# Minibinder mutations against a Paraburkholderia AlpA family regulator

The target is an AlpA family transcriptional regulator from Paraburkholderia.

Target sequence: MKNAADTATDDIYTLIKIVRVQTMLGLKSRSSVYTKLREDPTFPRPVRVGAHSVAWRLQEVRDYIANLPRAELSGLSGPDQRRAAARGAA

Starting binder: MSEEDRDNVAALEYYLEVYARSGSEEDRELLRSALRSYRAAGLPPAIVESFERIIAALERRFQ

This is the structural model for those sequences.
């Protein structure tokens, strides 16, 4: 049986393709993954695998999912987080 | 436009942004290879031509 340490070690060495990233995030299309790449700087970037393809490190995708905020039902952010974080300067 | 076309356009937009930021030969090759593959898969010619123009402009900028 796997334990948590073995699972984490496997995730460090595991590369996954976009369809599995899509499935893990519950997205209906691959374009939604690319939208996350464009719009969310915290979403993990893929790594190059050979000259013509990219893949994601499974551990990074799992970490991203583990750190997703809880739903606030229609758009109010959690209190005060944005106050403390000040908009970045251009 | 098909769902596959939309997915392929989204991919090209991402690869284009990556190349625009890095200017690297590796990112240029990934982008060009993707465009060639999507063209062969049936991505509409007007869309292909739009990406060709943008990529060519970036290639000139980085030379």
């Amino acid at each position: 049986m796997k334990n948590a340490a073995d699972t984490a070690t496997d995730d460090i060495y595991t590369l996954i393709k976009i369809v599995r990233v899509q499935t893990m995030l519950g997205l209906k299309s691959r374009s939604s993954v690319y939208t996350k790449l464009r719009e969310d700087p915290t979403f993990p970037r893929p790594v190059r695998v050979g000259a013509h393809s990219v893949a994601w490190r499974l551990q990074e995708v799992r970490d991203y999912i583990a750190n997703l905020p809880r739903a606030e039902l229609s758009g109010l952010s959690g209190p005060d987080q944005r106050r403390a974080a000040a908009r970045g300067a251009a | 436009m098909s769902e596959e076309d939309r997915d392929n356009v989204a991919a090209l937009e991402y690869y284009l942004e990556v190349y625009a930021r890095s200017g690297s030969e590796e990112d240029r090759e990934l982008l060009r290879s993707a465009l060639r593959s999507y063209r062969a898969a049936g991505l509409p010619p007007a869309i292909v031509e739009s990406f060709e123009r943008i990529i060519a402009a970036l290639e000139r900028r980085f030379q």

All structures and binding changes described here are computed predictions, not measurements.

## 1. Positions 6 and 13

The first candidate has histidine in place of Arg6 and aspartate in place of Glu13, binder residues that only graze target Ser31 and Arg38, respectively. Bottom line on this pair: poorer predicted binding. The model cannot place the binder reliably, and such faint original contacts do not explain why. The starting binder remains the working design.

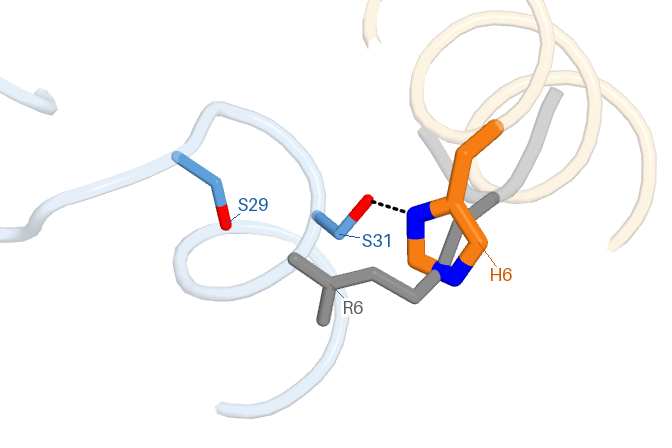
Histidine (orange) in place of binder Arg6 (gray), with target Ser29 and Ser31 (blue). Throughout, dashed lines are the polar contacts of just the one model drawn; a bond that most other predictions lack is treated as absent in the text.

## 2. Positions 7 and 17

Asparagine goes in place of Asp7, and phenylalanine in place of Glu17. Binder Asp7 rests against target Arg30 and hydrogen-bonds to Ser31, including its backbone, while Glu17 forms a salt bridge with target Arg38. What is modeled is the removal of two negative charges, and it appears to impair binding severely. No dependable complex emerges. Losing acids beside target arginines may be costly, but neither mutation is tested alone.

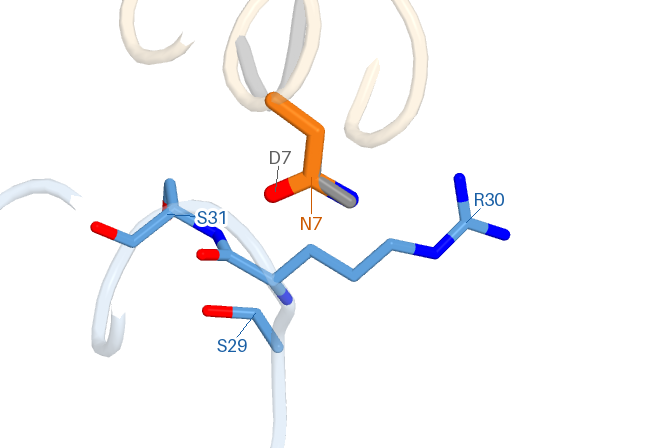
Asparagine in place of binder Asp7, overlaid on the earlier pose, with target Ser29, Arg30 and Ser31.

## 3. Position 7

This candidate has only glutamate in place of Asp7, the binder residue against target Arg30 and Ser31. Upon this mutation, the complex is predicted to form far less readily, and its geometry is uncertain. Since the charge is unchanged, the likely problem is fitting a longer side chain so close to the target backbone.

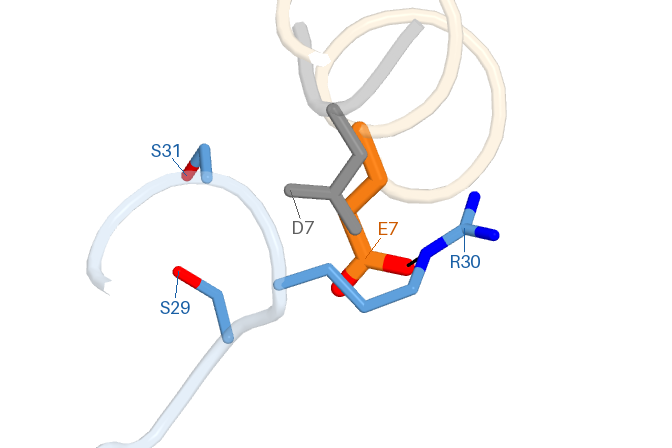
Glutamate in place of binder Asp7, with target Ser29, Arg30 and Ser31.

## 4. Positions 11 and 15

The binder takes isoleucine in place of Ala11, which sits against target Tyr34, and phenylalanine in place of Tyr15, which brushes target Tyr34 and Val54. Bottom line on these mutations: much poorer predicted binding, with no trustworthy placement. Branched isoleucine may crowd the target's aromatic ring, although the lost hydroxyl at position 15 could also matter.

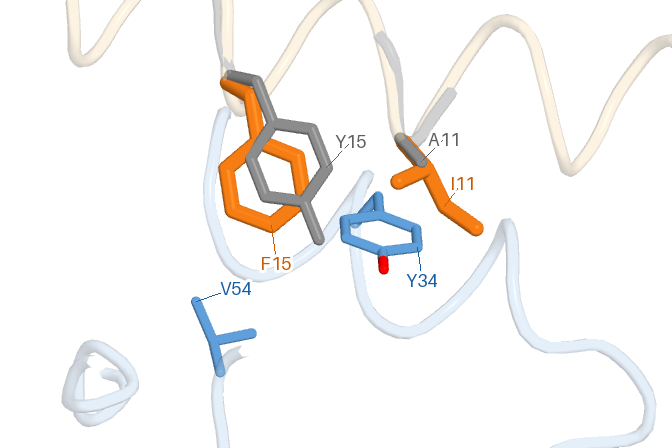
Isoleucine and phenylalanine in place of binder Ala11 and Tyr15, overlaid on the earlier pose, with target Tyr34 and Val54.

## 5. Positions 6 and 27

Threonine stands in place of Arg6, and tyrosine in place of Asp27. Binder Arg6 just reaches target Ser31, while Asp27, on the second helix, pairs its charge with target Arg48. As modeled, this combination appears to impair binding. The new contacts are unresolved, but losing the salt bridge is a plausible cause. So is losing Arg6, which candidate 1 also lacks.

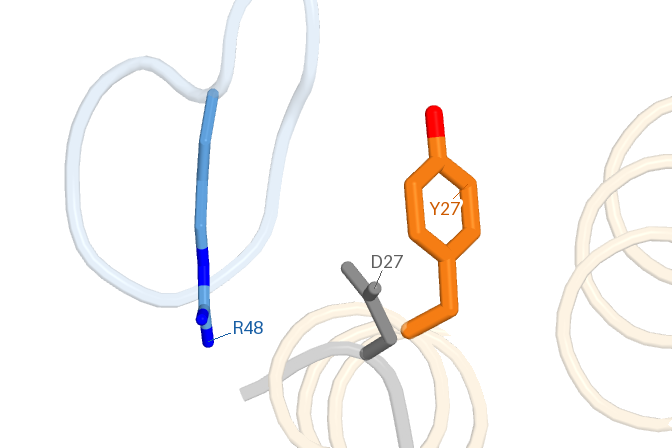
Tyrosine in place of binder Asp27, with target Arg48.

## 6. Positions 7 and 30

The binder has glycine in place of Asp7, the partner of target Arg30 and Ser31, and phenylalanine in place of Leu30, which lies against target His52, Ser53 and Val54. Upon these mutations, the complex is predicted to form more readily, and this becomes the working design.

Phe30 keeps leucine's contacts and also reaches target Arg48 and Ala51. The binder backbone hydrogen-bonds to target Arg30 at Gly7 and to Ser31 at Arg6. Binder Ser37 gains packing and a hydrogen bond with target His52, while binder Ser33 stops packing there and Glu17 loses its salt bridge. The broad ring probably covers the target's strands and connecting loop better, and glycine may allow a closer approach, but their contributions cannot be separated.

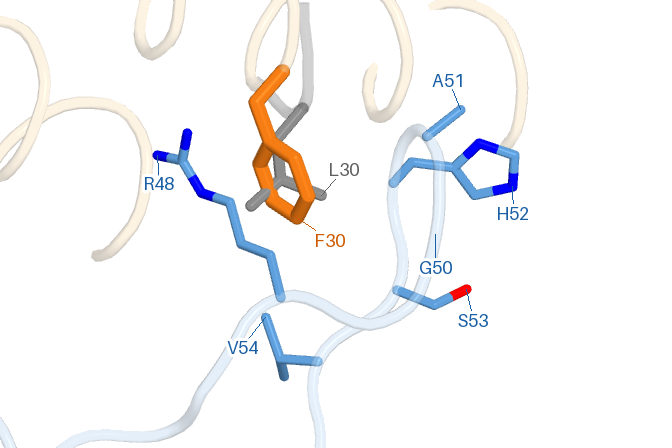
Phenylalanine in place of binder Leu30, with target Arg48 and Gly50 through Val54.

## 7. Positions 10 and 30

The binder takes phenylalanine in place of Ala10, which nestles against target Ser31 and Tyr34, and glutamate in place of Phe30, which covers target Arg48 and Ala51 through Val54. Bottom line on the pair: far poorer predicted binding, without a settled pose. A ring may not fit at position 10, and a carboxylate probably replaces nonpolar packing badly, even near an arginine.

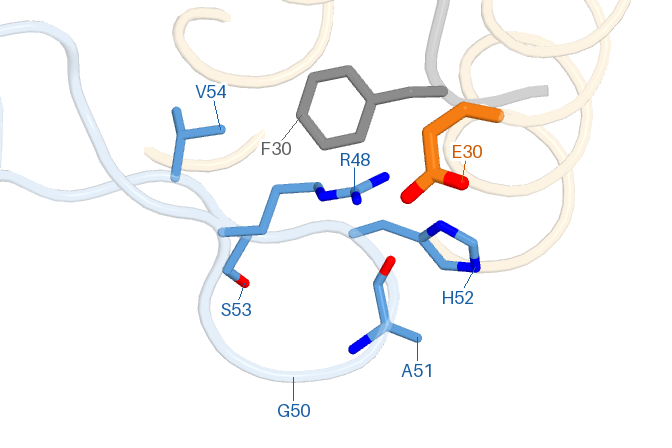
Glutamate in place of binder Phe30, with target Arg48 and Gly50 through Val54.

## 8. Position 34

Asparagine goes in place of binder Ala34, which lightly touches target His52. What is modeled is a larger, polar side chain, and it appears to leave binding essentially unaffected. Asn34 leans on His52 and the salt bridge from binder Glu17 returns, but binder Ser37 loses its hydrogen bond to the histidine. These changes may cancel out, and the mutation is not kept.

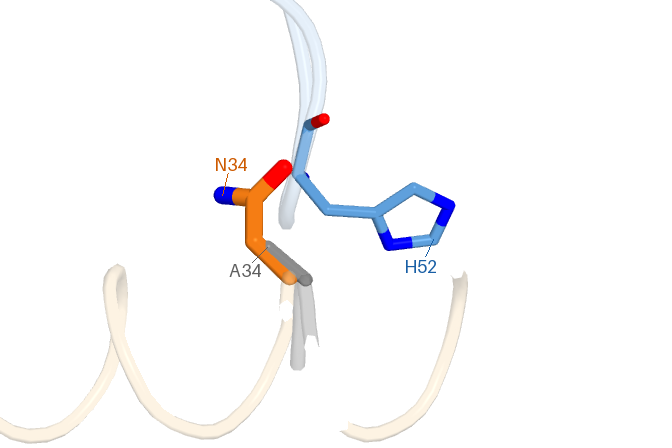
Asparagine in place of binder Ala34, with target His52.

## 9. Positions 18 and 30

This candidate has glutamine in place of Val18, which skims target Arg48, and leucine in place of Phe30, which spans the target's His52 loop and adjoining strands. Upon these mutations, the complex is expected to form less readily.

Gln18 makes no lasting contact, and Leu30 misses target Arg48 and Ala51. Binder Ser37 releases target His52, although Ser33 packing and the Glu17 salt bridge return. This reverses several changes seen in candidate 6, suggesting that the ring matters, though glutamine may share the blame.

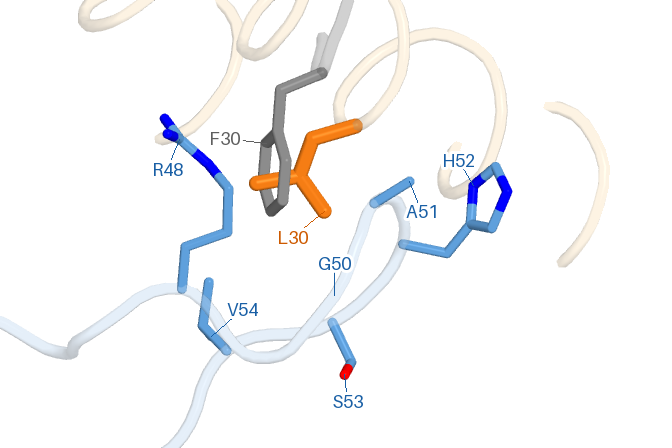
Leucine in place of binder Phe30, with target Arg48 and Gly50 through Val54.

## 10. Positions 11 and 34

The binder has glutamine in place of Ala11, which abuts target Tyr34, and leucine in place of Ala34, at the edge of target His52. Bottom line on this combination: much poorer predicted binding. There is no reliable structure to inspect. As in candidate 4, crowding at position 11 is plausible, but this pair does not isolate it.

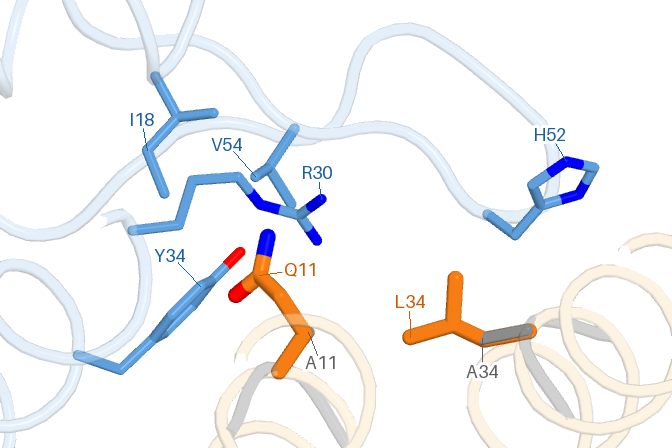
Glutamine and leucine in place of binder Ala11 and Ala34, overlaid on the earlier pose, with target Ile18, Arg30, Tyr34, His52 and Val54.

## 11. Positions 10 and 14

The binder takes glutamate in place of Ala10, which touches target Ser31 and Tyr34, and tryptophan in place of Tyr14, which lies against target Tyr34, Leu37 and Pro46. Enlarging both residues appears in the model to impair binding greatly, leaving the pose undetermined. Either could disrupt a close fit along the target helix.

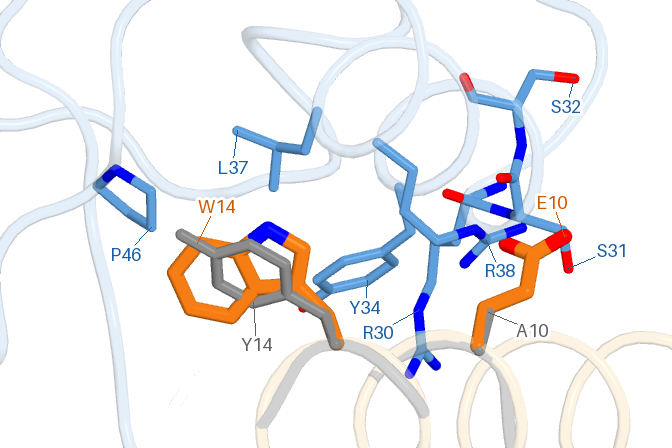
Glutamate and tryptophan in place of binder Ala10 and Tyr14, overlaid on the earlier pose, with target residues including Ser31, Tyr34, Leu37 and Pro46.

## 12. Positions 11 and 30

Tryptophan goes in place of binder Ala11, which contacts target Tyr34, and glutamine in place of Phe30, which covers the patch around target His52. Upon these mutations, the complex is predicted to form far less readily, with no clear arrangement. Both sites may suffer, the first from excess bulk and the second from lost nonpolar surface.

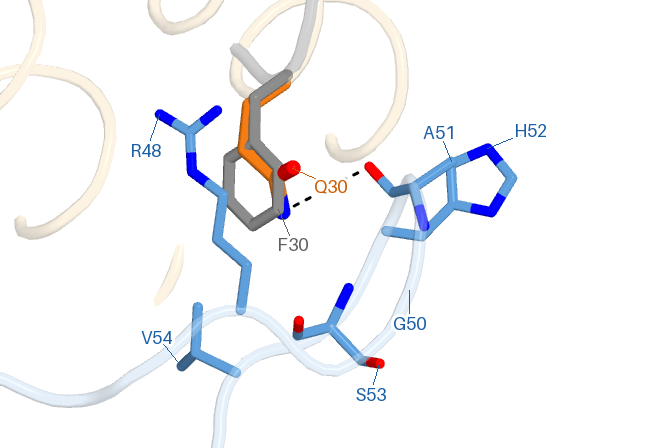
Glutamine in place of binder Phe30, with target Arg48 and Gly50 through Val54.

## 13. Position 8

This candidate has valine in place of Asn8, which hydrogen-bonds to target Arg30. Bottom line on valine: much poorer predicted binding, and no dependable pose. Its side chain cannot accept a hydrogen bond from arginine, which suggests that this polar contact matters, although its branched shape may also fit badly.

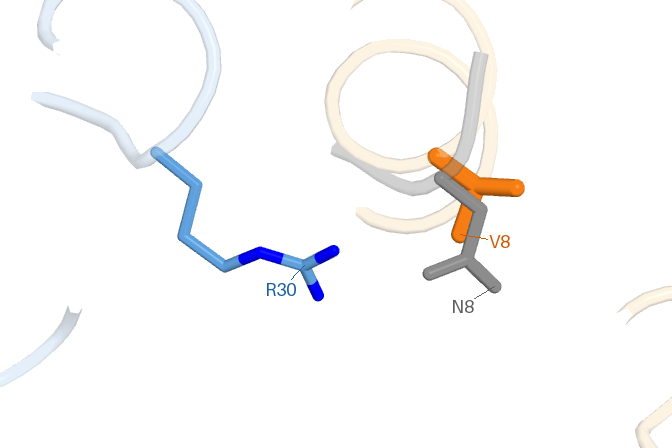
Valine in place of binder Asn8, overlaid on the earlier pose, with target Arg30.

## 14. Positions 36 and 37

The binder has glutamate in place of Arg36, which has no consistent target contact, and asparagine in place of Ser37, which touches and hydrogen-bonds to target His52. As modeled, the pair appears to enhance binding, and both mutations join the working design.

Asn37 makes the same kinds of contact as serine, and Glu36 finds no steady partner, so the contacts do not explain the gain. Better hydrogen-bond geometry is possible, as is a more favorable charge near an arginine-rich target.

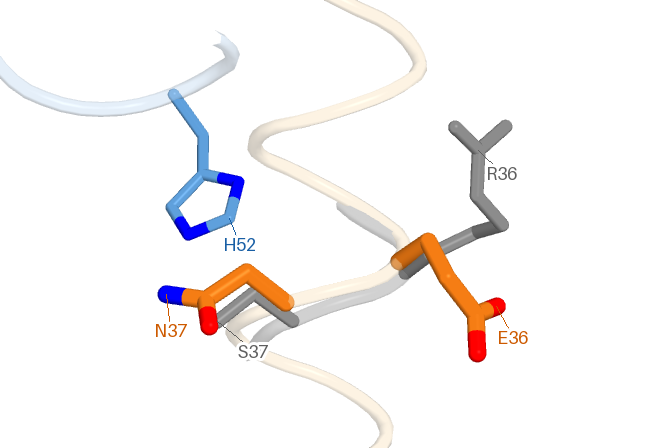
Glutamate and asparagine in place of binder Arg36 and Ser37, with target His52.

## 15. Position 30

Asparagine stands in place of binder Phe30, whose ring meets target Arg48 and Ala51 through Val54. Upon this mutation, the complex is predicted to form far less readily, and the binder has no reliable position. This single change supports the inference that the patch needs a sizable nonpolar partner, consistent with the glutamate and glutamine candidates.

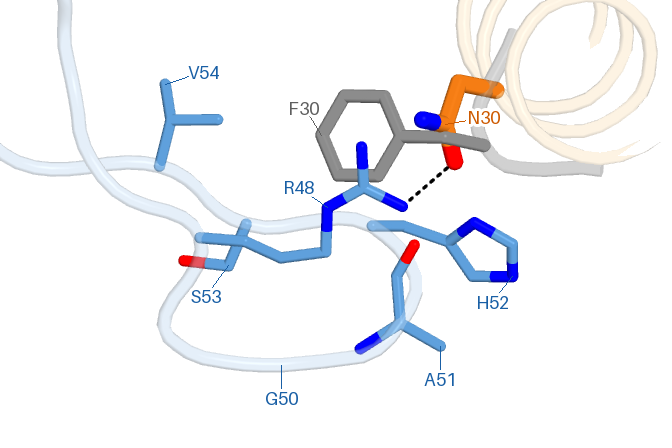
Asparagine in place of binder Phe30, with target Arg48 and Gly50 through Val54.

## 16. Position 34

Leucine goes in place of binder Ala34, which makes only glancing contact with target His52. Bottom line on leucine: improved predicted binding, and the mutation is kept.

Leu34 packs against His52, probably offering the ring more nonpolar surface than alanine or asparagine does. Binder Tyr15 shifts from target Val54 to Tyr34, and binder Tyr14 leaves target Pro46. The result points to Gln11 as the problem in candidate 10, though positions 36 and 37 also differ.

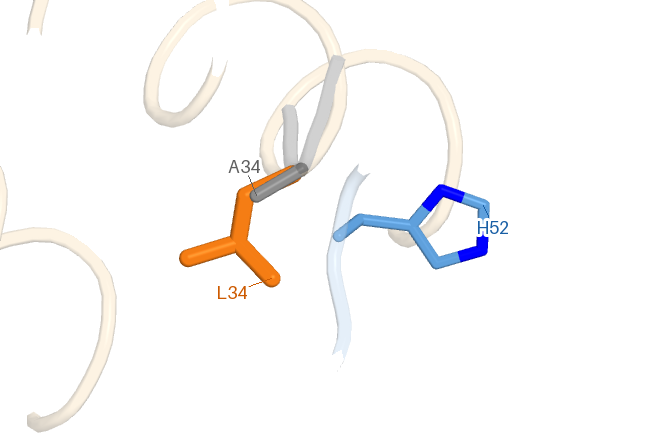
Leucine in place of binder Ala34, with target His52.

## The resulting design and what the target favors

Candidate 16 is the best overall, with far better predicted binding than the start and a confidently modeled interface. It carries Gly7, Phe30, Leu34, Glu36 and Asn37.

Final binder: MSEEDRGNVAALEYYLEVYARSGSEEDREFLRSLLENYRAAGLPPAIVESFERIIAALERRFQ

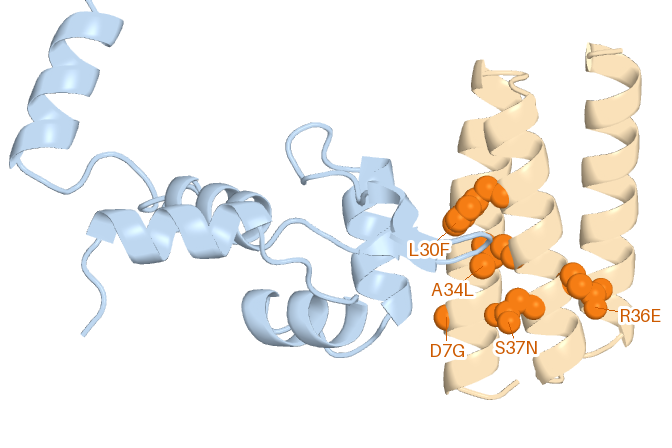
The final complex, with the target pale blue, the binder pale orange and side chains that differ from the start as orange spheres.

On the binder's first helix, the predictions favor small residues against the target helix: Gly7 by target Arg30, and Ala10 and Ala11 against target Tyr34. Binder Asn8 supplies a hydrogen bond to Arg30, while Tyr14 and Tyr15 add aromatic packing. Binder Glu17 and, on the second helix, Asp27 pair with target Arg38 and Arg48, although the Glu17 bridge comes and goes without tracking predicted binding.

On the second helix, the predictions favor surrounding target His52 with aromatic Phe30, nonpolar Leu34, and hydrogen-bonding Ser33 and Asn37. They argue most directly against glutamate at binder position 7, valine at 8 and a polar residue at 30. Paired mutations also suggest avoiding extra bulk at positions 10, 11 and 14.